Designing a nanobody against a Bacteroidales Gp49-like protein

The target is a Gp49-like PF05973 family protein from Bacteroidales: MDEQIREIFYSEDYESFYSMLNVRQQEKYDYVEHIIKTQRIVNSKFIKKIEGSEFYEARISVGSDEYRTIVFAINASNFVDCSQVLFLNSFLKKDKKQYKKEVRKAEKLIEKYLED

The starting binder is a 126-residue nanobody: QVQLQESGGGLVMTGGSLRLSCAVSGRTDDVGSVAWFRQAPGKEREFVSGMNLLNGSTYSADSVKDRFTISRDKTKNTVYLQMNSLKPEDTAVYYCAASLFYLREGNFTVSALHYWGQGTQVTVSS

Predicted complex (target, then binder):
């Protein structure tokens, strides 16, 4: 279908979370992933910069539930220009305290993958 | 670091079978994906078969999916490529490759694999 412009990589945490989702949840995740893979400029309803961090949030809606995936742009300083992204951790959004914990978790996760 | 060492290549007749092995050492617990690629003279490396080590899913190029099977023995830290019904067009240097990232169908590219072996020659004769 559409030509892929970004390669997506996954952490163990992301894969574990994704594997526990039901089929309908996975379909919504796959849709947002497809958008990220194929669109140069991704609408802010799907991807946004996380202020004060090096990460982006991917936004996945499943009915009334709002999921977030913490994303790192591997080979560029901004999302538009990157061709490789890493999905770090994913979660059902609840409150700001949980969100801050998830961002700190992503900071620890990235250390493993940038260790070369 | 991750080190990869292929073995099991050689000369085989059309229609024959061969099993390649790849010994994985170093940061073996951190490896998330493994794959086999091949390169014929004058051509680019092409994906053959890969495995996501978290969920065990395997992926193969259309040209080999009915004939080649990737597998892993966790206790030996060894990745295998079972090649059946070999054809002359399968002649190539076969490379074992690994990434710390988990990969899915369509994402097994040369740029996605960070660690590479030296390669083993497979030659299929008539």
């Amino acid at each position: 279908m559409d030509e892929q412009i970004r390669e997506i990589f996954y952490s163990e945490d992301y894969e574990s979370f994704y594997s526990m989702l039901n089929v309908r949840q996975q379909e919504k995740y796959d849709y947002v992933e497809h958008i990220i893979k194929t669109q140069r400029i991704v609408n802010s309803k799907f991807i946004k910069k996380i202020e004060g961090s090096e990460f982006y949030e991917a936004r996945i809606s499943v009915g009334s539930d709002e999921y977030r995936t913490i994303v790192f742009a591997i080979n560029a300083s901004n999302f538009v220009d990157c061709s490789q992204v890493l999905f770090l951790n994913s979660f059902l959004k609840k409150d700001k305290k949980q969100y801050k914990k998830e961002v700190r978790k992503a900071e620890k996760l990235i250390e493993k993958y940038l260790e070369d | 670091q991750v080190q990869l060492q292929e073995s099991g290549g050689g000369l085989v007749m059309t229609g024959g079978s061969l099993r390649l092995s790849c010994a994985v050492s170093g940061r073996t617990d951190d490896v998330g994906s493994v794959a086999w690629f091949r390169q014929a003279p004058g051509k680019e490396r092409e994906f053959v078969s890969g495995m996501n080590l978290l969920n065990g899913s395997t992926y193969s190029a259309d040209s080999v999916k009915d004939r080649f099977t990737i597998s892993r023995d966790k206790t030996k830290n060894t990745v295998y490529l079972q090649m059946n019904s070999l054809k002359p067009e399968d002649t190539a240097v076969y490379y074992c490759a690994a990434s710390l990232f988990y990969l899915r169908e369509g994402n097994f590219t040369v740029s996605a694999l960070h660690y590479w072996g030296q390669g083993t020659q497979v030659t299929v004769s008539s």

The site includes target strand residues Glu7 to Tyr10, Gln84 and Leu86, loop residues Ser11 and Ile74, and helical residues such as Glu12, Glu15, Glu33 and Tyr113. The binder meets it mainly through CDR3, its third complementarity-determining region, with smaller contributions from CDR1 and CDR2. Numbering is sequential along each chain and follows no antibody scheme.

Every structure and binding outcome here is computed, not measured. Each mutant is made from the parent, the best design so far, and compared with it.

We begin with p.Leu54Val + p.Tyr102Phe, and predicted binding drops. In the parent, CDR2 Leu54 rests against target Glu12 and Glu15. CDR3 Tyr102 lies along target Tyr10, Ser11, Glu12 and Glu15, and its backbone hydrogen-bonds to that of Tyr10. The mutant shortens one side chain and removes a hydroxyl from the other, but its pose is too uncertain to show which matters.

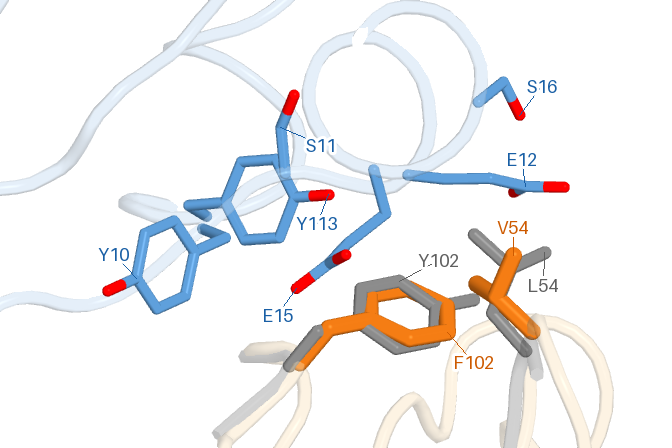
Close-up of p.Leu54Val + p.Tyr102Phe near target Tyr10, Glu12 and Glu15, with old side chains gray, new ones orange and target residues blue. Here and below, any dashes link polar atoms that lie close in one sampled model; the text goes by what most predictions agree on, which may be fewer bonds.

For p.Tyr102Arg, the modelled interface binds far worse, and no reliable pose emerges. A positive charge might seem suited to target Glu12 and Glu15. This single mutation suggests that charge cannot replace the broad packing of the tyrosine ring.

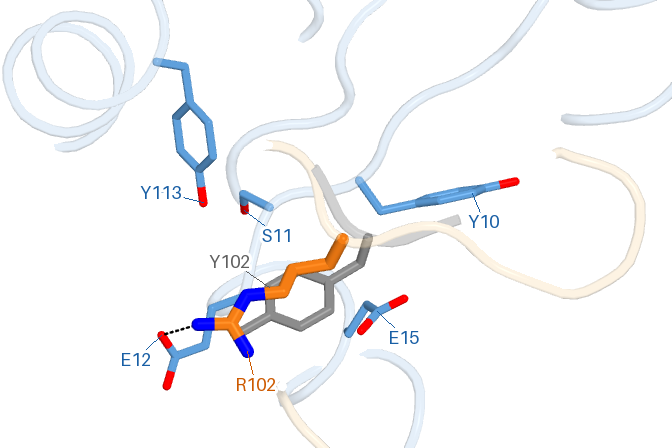
Close-up of p.Tyr102Arg with target Tyr10, Ser11, Glu12 and Glu15.

Against the parent, p.Arg104Asn is predicted to bind much more weakly. CDR3 Arg104 packs against target Tyr10 and Tyr18 and forms salt bridges with Glu15 and Glu33. The mutant cannot be placed with confidence, but short, neutral asparagine probably lacks the reach and charge to serve these acids.

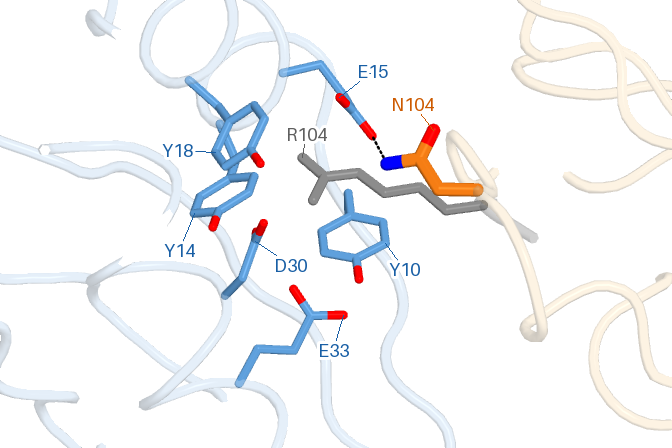
Close-up of p.Arg104Asn with target Tyr10, Glu15, Tyr18 and Glu33.

With p.Arg27Tyr + p.Asp30Phe, binding falls sharply in the model. In the parent's CDR1, Arg27 pairs with target Glu115, while Asp30 only grazes target Lys112. The mutant has no dependable pose. Aromatic rings may be poor partners for this charged patch, though we cannot separate the two mutations.

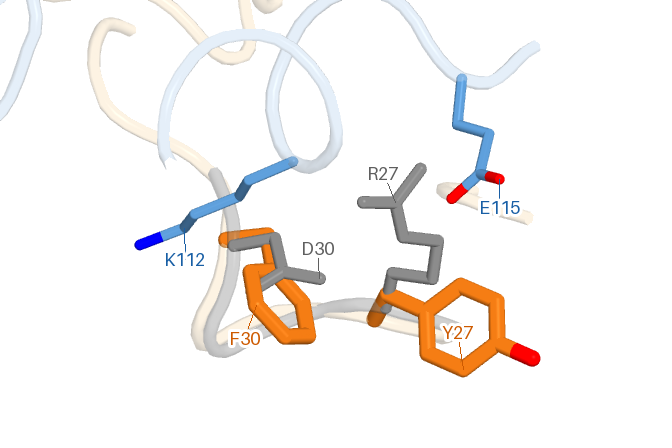
Close-up of p.Arg27Tyr + p.Asp30Phe with target Lys112 and Glu115.

For p.Tyr102Phe + p.Ser111Lys, the predicted interface binds worse. Position 102 again loses its hydroxyl, and lysine replaces the small CDR3 serine that hydrogen-bonds to target Glu7. The pose is unresolved. Both mutants carrying Phe102 fall behind, but each has a second mutation that could be responsible.

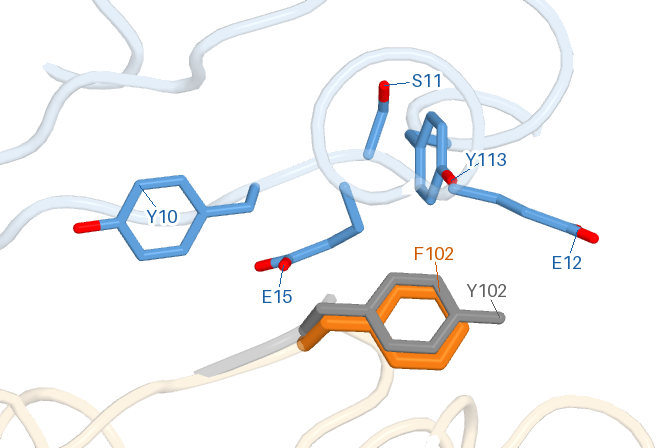
Close-up of p.Tyr102Phe with target Tyr10, Ser11, Glu12 and Glu15.

Compared with the parent, p.Ser99Asn + p.His114Phe is predicted to bind more tightly. Neither original CDR3 residue touches the target consistently. Asn99 does not either, but Phe114 now packs against target Phe9, plausibly adding nonpolar burial.

Elsewhere, binder Arg27 gains a hydrogen bond to the backbone of target Lys112, binder Leu100 meets target Tyr113, and the backbone of binder Ser111 bonds to target Gln84. Binder Asn52, Asn107 and Thr109 give up contacts with target Glu15, Ile8 and Glu7, respectively. The credit belongs to the pair, and both mutations are carried forward.

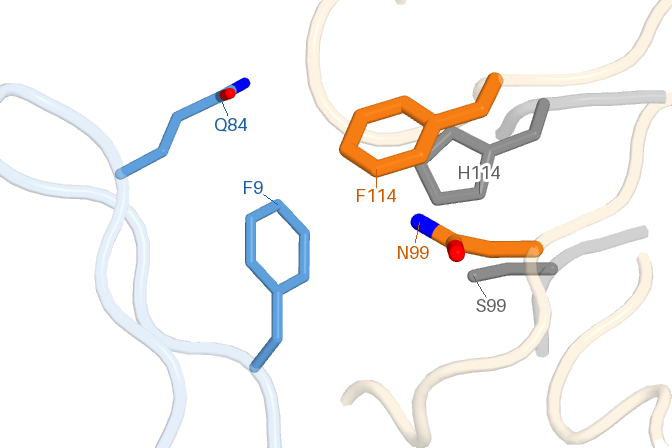
Close-up of p.Ser99Asn + p.His114Phe with target Phe9 and Gln84.

With p.Arg27His + p.Phe101Val, computed binding drops steeply. Binder Arg27 engages target Lys112 and Glu115, and CDR3 Phe101 sits among target Phe9, Ile74, Leu86 and Tyr113. No trustworthy pose remains. Valine would probably underfill that hydrophobic cluster, and histidine offers less reach and charge than arginine, so either could contribute.

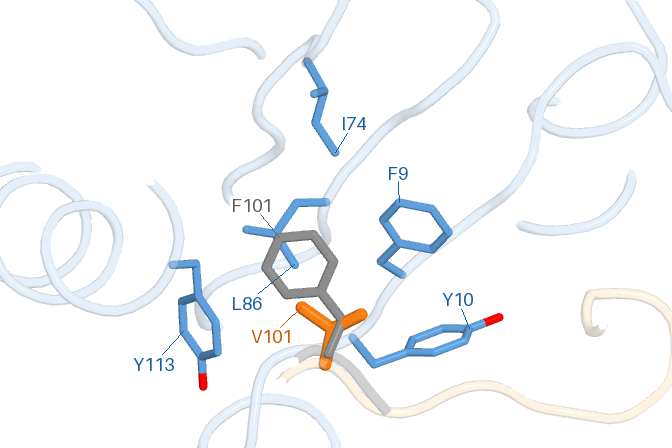
Close-up of p.Phe101Val with target Phe9, Ile74, Leu86 and Tyr113.

For p.Leu103Tyr + p.Ala112Ile, the modelled interface binds far worse. Both CDR3 residues lie against target Phe9 in the starting design and still do in the parent, and both replacements are larger. Crowding is a reasonable guess, although the mutant's placement is too uncertain to confirm it.

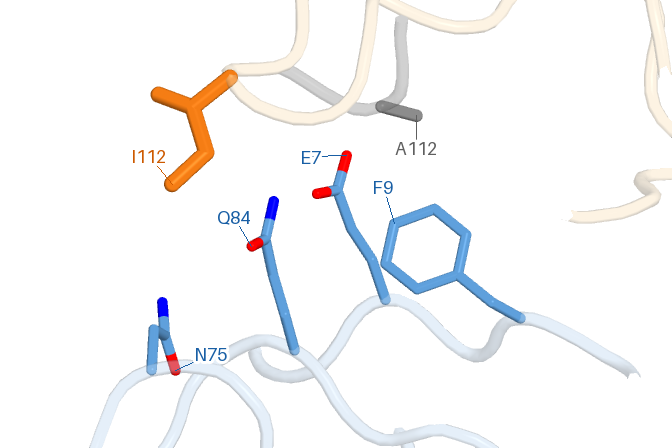
Close-up of p.Ala112Ile, laid onto the parent's pose, with target Glu7, Phe9, Asn75 and Gln84.

Relative to the parent, p.Asn99Leu + p.Tyr115Phe has weaker predicted binding. Binder Leu99 reaches target Phe9, but binder Phe115 merely packs against target Asp116, where tyrosine made a hydrogen bond. Binder Thr109 gains hydrogen bonds to target Glu7 and Gln84. Meanwhile, binder Phe101 loses target Phe9, binder Leu54 loses target Glu12, and binder Arg27 loses its bond to the target Lys112 backbone. The new contacts apparently do not repay those lost.

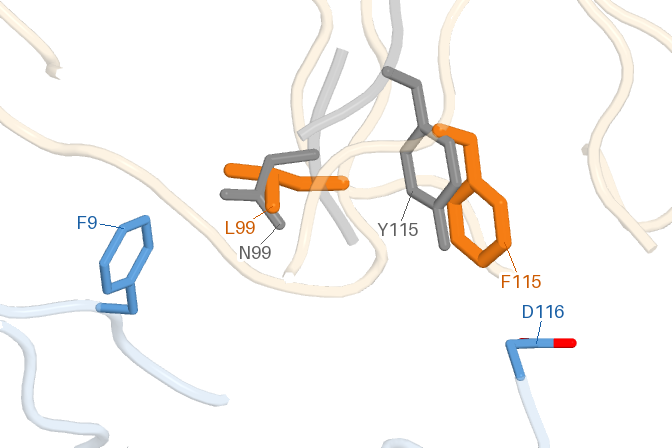
Close-up of p.Asn99Leu + p.Tyr115Phe with target Phe9 and Asp116.

With p.Tyr102Lys + p.Ala112Leu, predicted binding falls a long way, leaving no credible pose. A flexible cation again replaces the binder's ring beside target Tyr10, and a larger residue again replaces its alanine against target Phe9. Both echo earlier mutants, but neither is tested alone here.

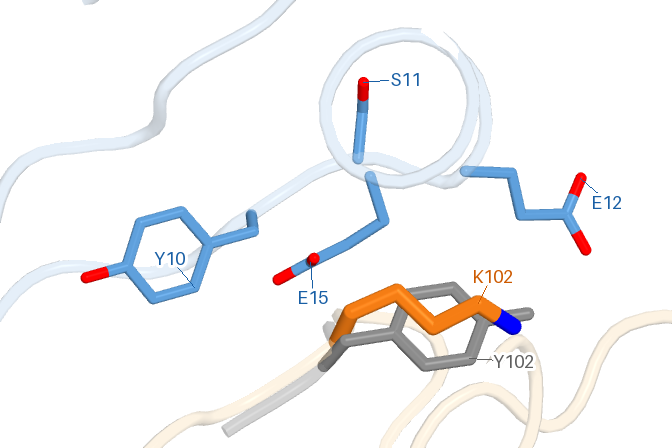
Close-up of p.Tyr102Lys with target Tyr10, Ser11, Glu12 and Glu15.

For p.Asp30Glu + p.Phe108Trp, the computed interface binds better. In this parent, binder Asp30 packs against target Lys112 and forms a salt bridge with it, and Glu30 keeps the bridge. CDR3 Trp108 just brushes target Glu7, where phenylalanine had no lasting contact.

Binder Phe101 gains packing on target Tyr10 and Ser11, as does binder Leu103 on target Glu7. Binder Leu54, Arg104 and Ser111 lose contacts with target Glu12, Tyr18 and Glu7, respectively. The mutated residues' own contacts do not explain the gain, which may reflect a resettling of CDR3. Both mutations enter the parent.

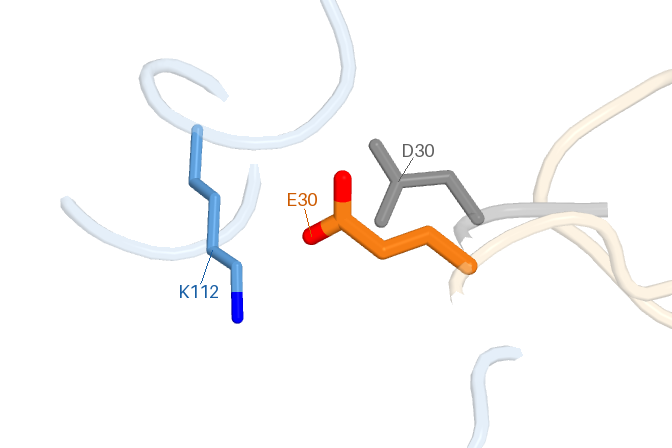
Close-up of p.Asp30Glu with target Lys112.

Against this parent, p.Gly32Arg is expected to bind more tightly. CDR1 Gly32 makes no steady contact, whereas arginine reaches target Glu12 and forms a salt bridge. Binder Tyr102 also gains a hydrogen bond to Glu12, while losing its packing on target Tyr10. This single mutation suggests a benefit from engaging that acid while keeping the tyrosine, and Arg32 is retained.

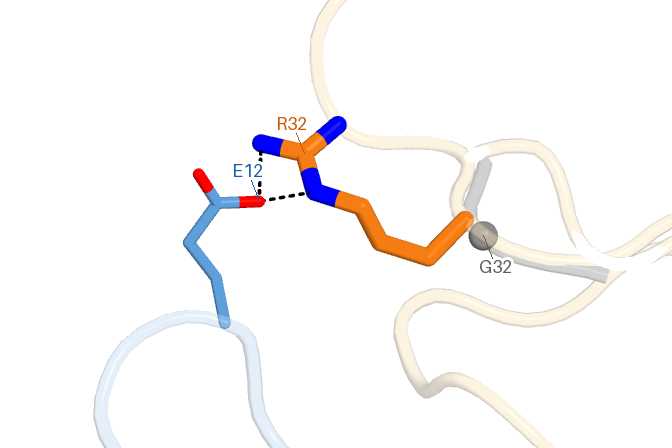
Close-up of p.Gly32Arg with target Glu12.

With p.Leu54Arg, binding rises in the model. Binder Leu54 now only packs against target Glu15. Arginine preserves that contact and adds a salt bridge to target Glu12 and a hydrogen bond to target Ser16, so its long chain and charged tip seem well matched to this acidic helix. Binder Arg32 loses its own bridge to Glu12, while binder Phe101 gains target Leu114 and binder Tyr102 regains its packing on target Tyr10. Arg54 joins the parent.

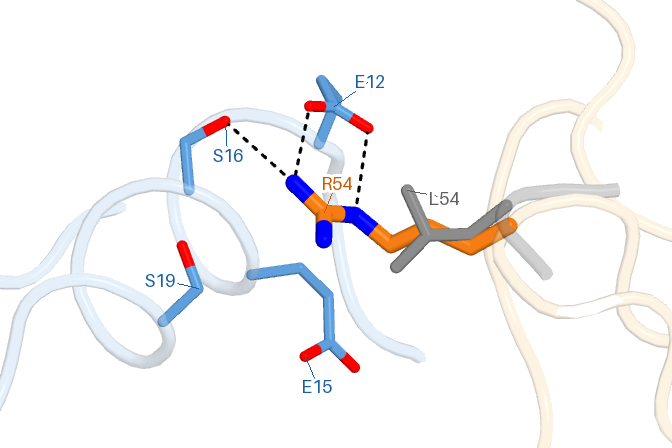
Close-up of p.Leu54Arg with target Glu12, Glu15, Ser16 and Ser19.

For p.Arg104Asn + p.Glu105Leu, the predicted interface binds far worse and has no settled pose. The mutations remove the CDR3 charges that pair Arg104 with target Glu15 and Glu33, and Glu105 with target Lys37. Asn104 alone was very costly earlier, so we learn little about position 105.

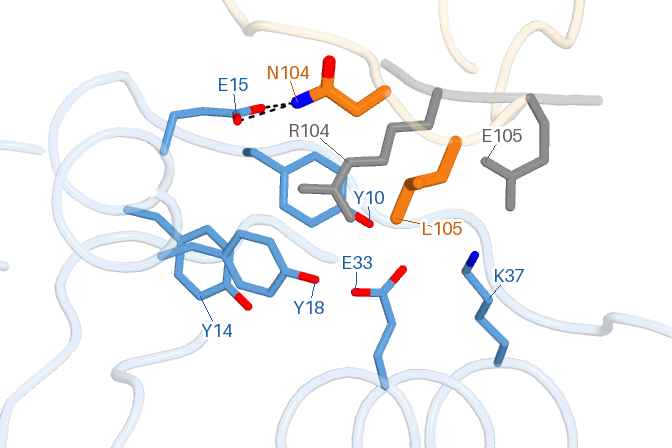
Close-up of p.Arg104Asn + p.Glu105Leu with target Tyr10, Glu15, Glu33 and Lys37.

Beside the parent, p.Arg104Leu + p.Val110Leu is much weaker in predicted binding, and its pose is uncertain. Leucine at 104 might still pack on target Tyr10, but cannot form salt bridges. CDR3 Val110 bonds to target Gln84 through its backbone, which leucine could in principle also do. Lost charge at 104 is the likelier cause, though it is not isolated.

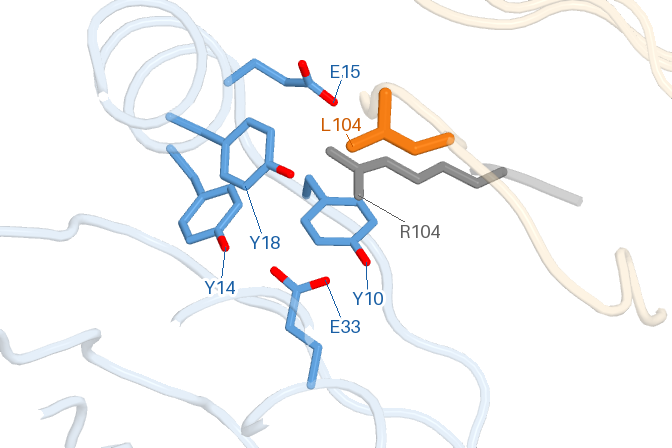
Close-up of p.Arg104Leu with target Tyr10, Glu15 and Glu33.

With p.Tyr102Leu + p.Glu105Asn, modelled binding drops heavily. Leucine lacks the ring and hydroxyl of binder Tyr102, which now both packs against and hydrogen-bonds to target Glu12. Asparagine cannot keep binder Glu105's salt bridge to target Lys37. Without a reliable pose, we cannot apportion the loss.

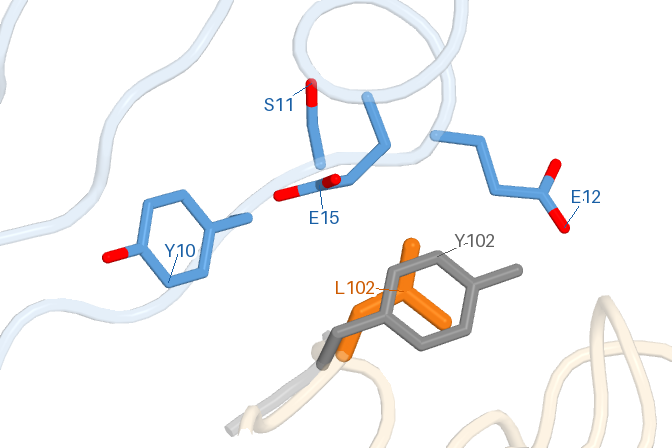
Close-up of p.Tyr102Leu with target Tyr10, Ser11, Glu12 and Glu15.

For p.Tyr102Val + p.Leu103Ile, the computed interface binds worse. Binder Val102 keeps the backbone bond to target Tyr10 and packs on Tyr10 and Glu15, but loses Ser11 and Glu12. Binder Ile103 keeps target Phe9 and loses Glu7. Binder Arg32 regains its bridge to target Glu12 and binder Arg54 packs there, while the bonds from binder Glu30 to target Lys112 and binder Arg54 to target Ser16 disappear. The backbone pairing can thus survive without tyrosine, but these β-branched side chains appear to cover the target less well.

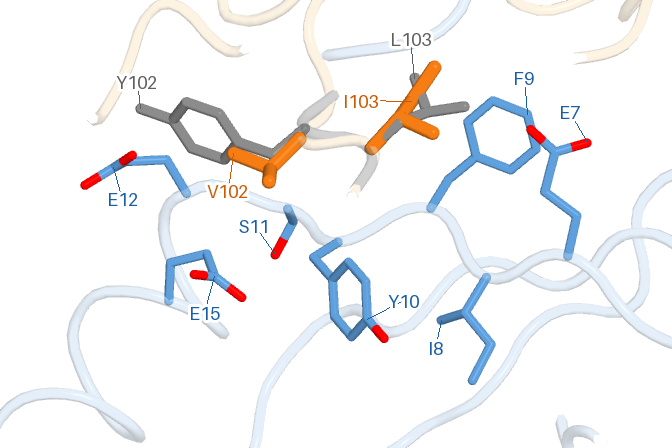
Close-up of p.Tyr102Val + p.Leu103Ile with target Glu7, Phe9, Tyr10, Glu12 and Glu15.

Compared with the parent, p.Leu100Glu + p.Tyr102Met is predicted to bind far more weakly. Glutamate puts a charge where CDR3 Leu100 packs on target Tyr113, and methionine cannot reproduce the flat, hydrogen-bonding side chain of binder Tyr102. Either could be costly, and the pose is too doubtful to decide.

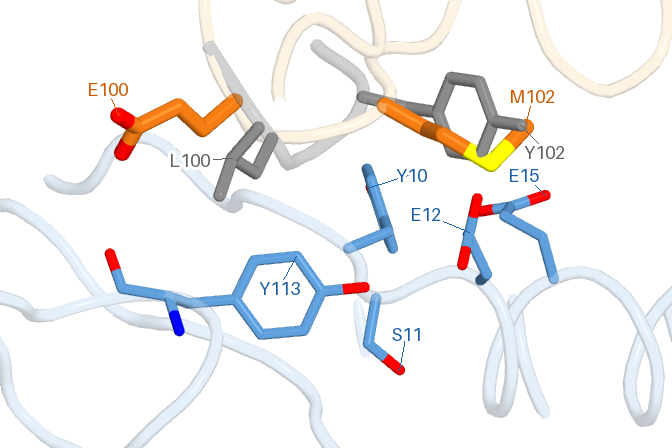
Close-up of p.Leu100Glu + p.Tyr102Met with target Tyr10, Glu12, Glu15 and Tyr113.

The best design overall carries p.Asp30Glu + p.Gly32Arg + p.Leu54Arg + p.Ser99Asn + p.Phe108Trp + p.His114Phe. Its interface is confidently modelled, and its predicted binding is far better than that of the starting nanobody.

The final sequence is: QVQLQESGGGLVMTGGSLRLSCAVSGRTDEVRSVAWFRQAPGKEREFVSGMNLRNGSTYSADSVKDRFTISRDKTKNTVYLQMNSLKPEDTAVYYCAANLFYLREGNWTVSALFYWGQGTQVTVSS

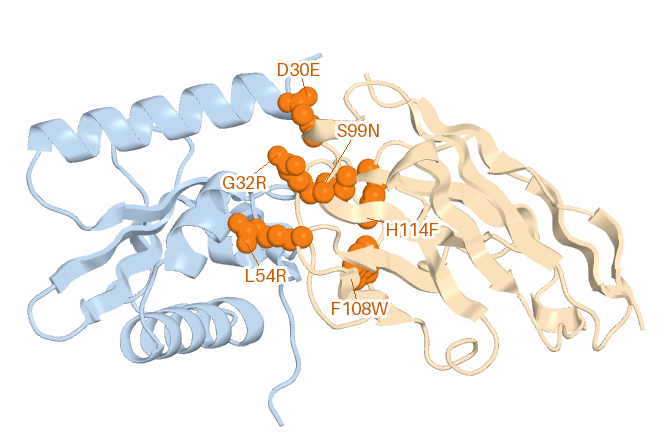
The whole final complex, with the target pale blue, the binder pale orange and side chains that differ from the start as orange spheres.

What does this target want from a binder? The predictions favor a conserved CDR3 core. Binder Phe101 supplies a large hydrophobic ring among target Phe9, Leu86, Tyr113 and Leu114, supported by the binder's Leu100, Leu103 and Leu113. Binder Tyr102 pairs its backbone with target Tyr10 and covers Ser11, Glu12 and Glu15. Binder Arg104 provides a long cation for target Glu15 and Glu33. Binder residues 109 to 111 add hydrogen bonds around target Glu7 and Gln84.

Around that core, the predictions favor complementary charge. Arginines at binder positions 32 and 54, near target Glu12, each help as single mutations, although Arg32 ends up packing there while Arg54 holds the salt bridge. Binder glutamates at 30 and 105 face target Lys112 and Lys37, and binder Arg27 bonds to the Lys112 backbone. Asn99 with Phe114, and Glu30 with Trp108, are supported only as pairs.

The predictions argue most clearly against replacing binder Tyr102 or Arg104. With less certainty, because the mutations come in pairs, they also disfavor shrinking binder Phe101, enlarging Leu103 or Ala112, putting a charge at 100, and removing the charges at 27, 30 or 105.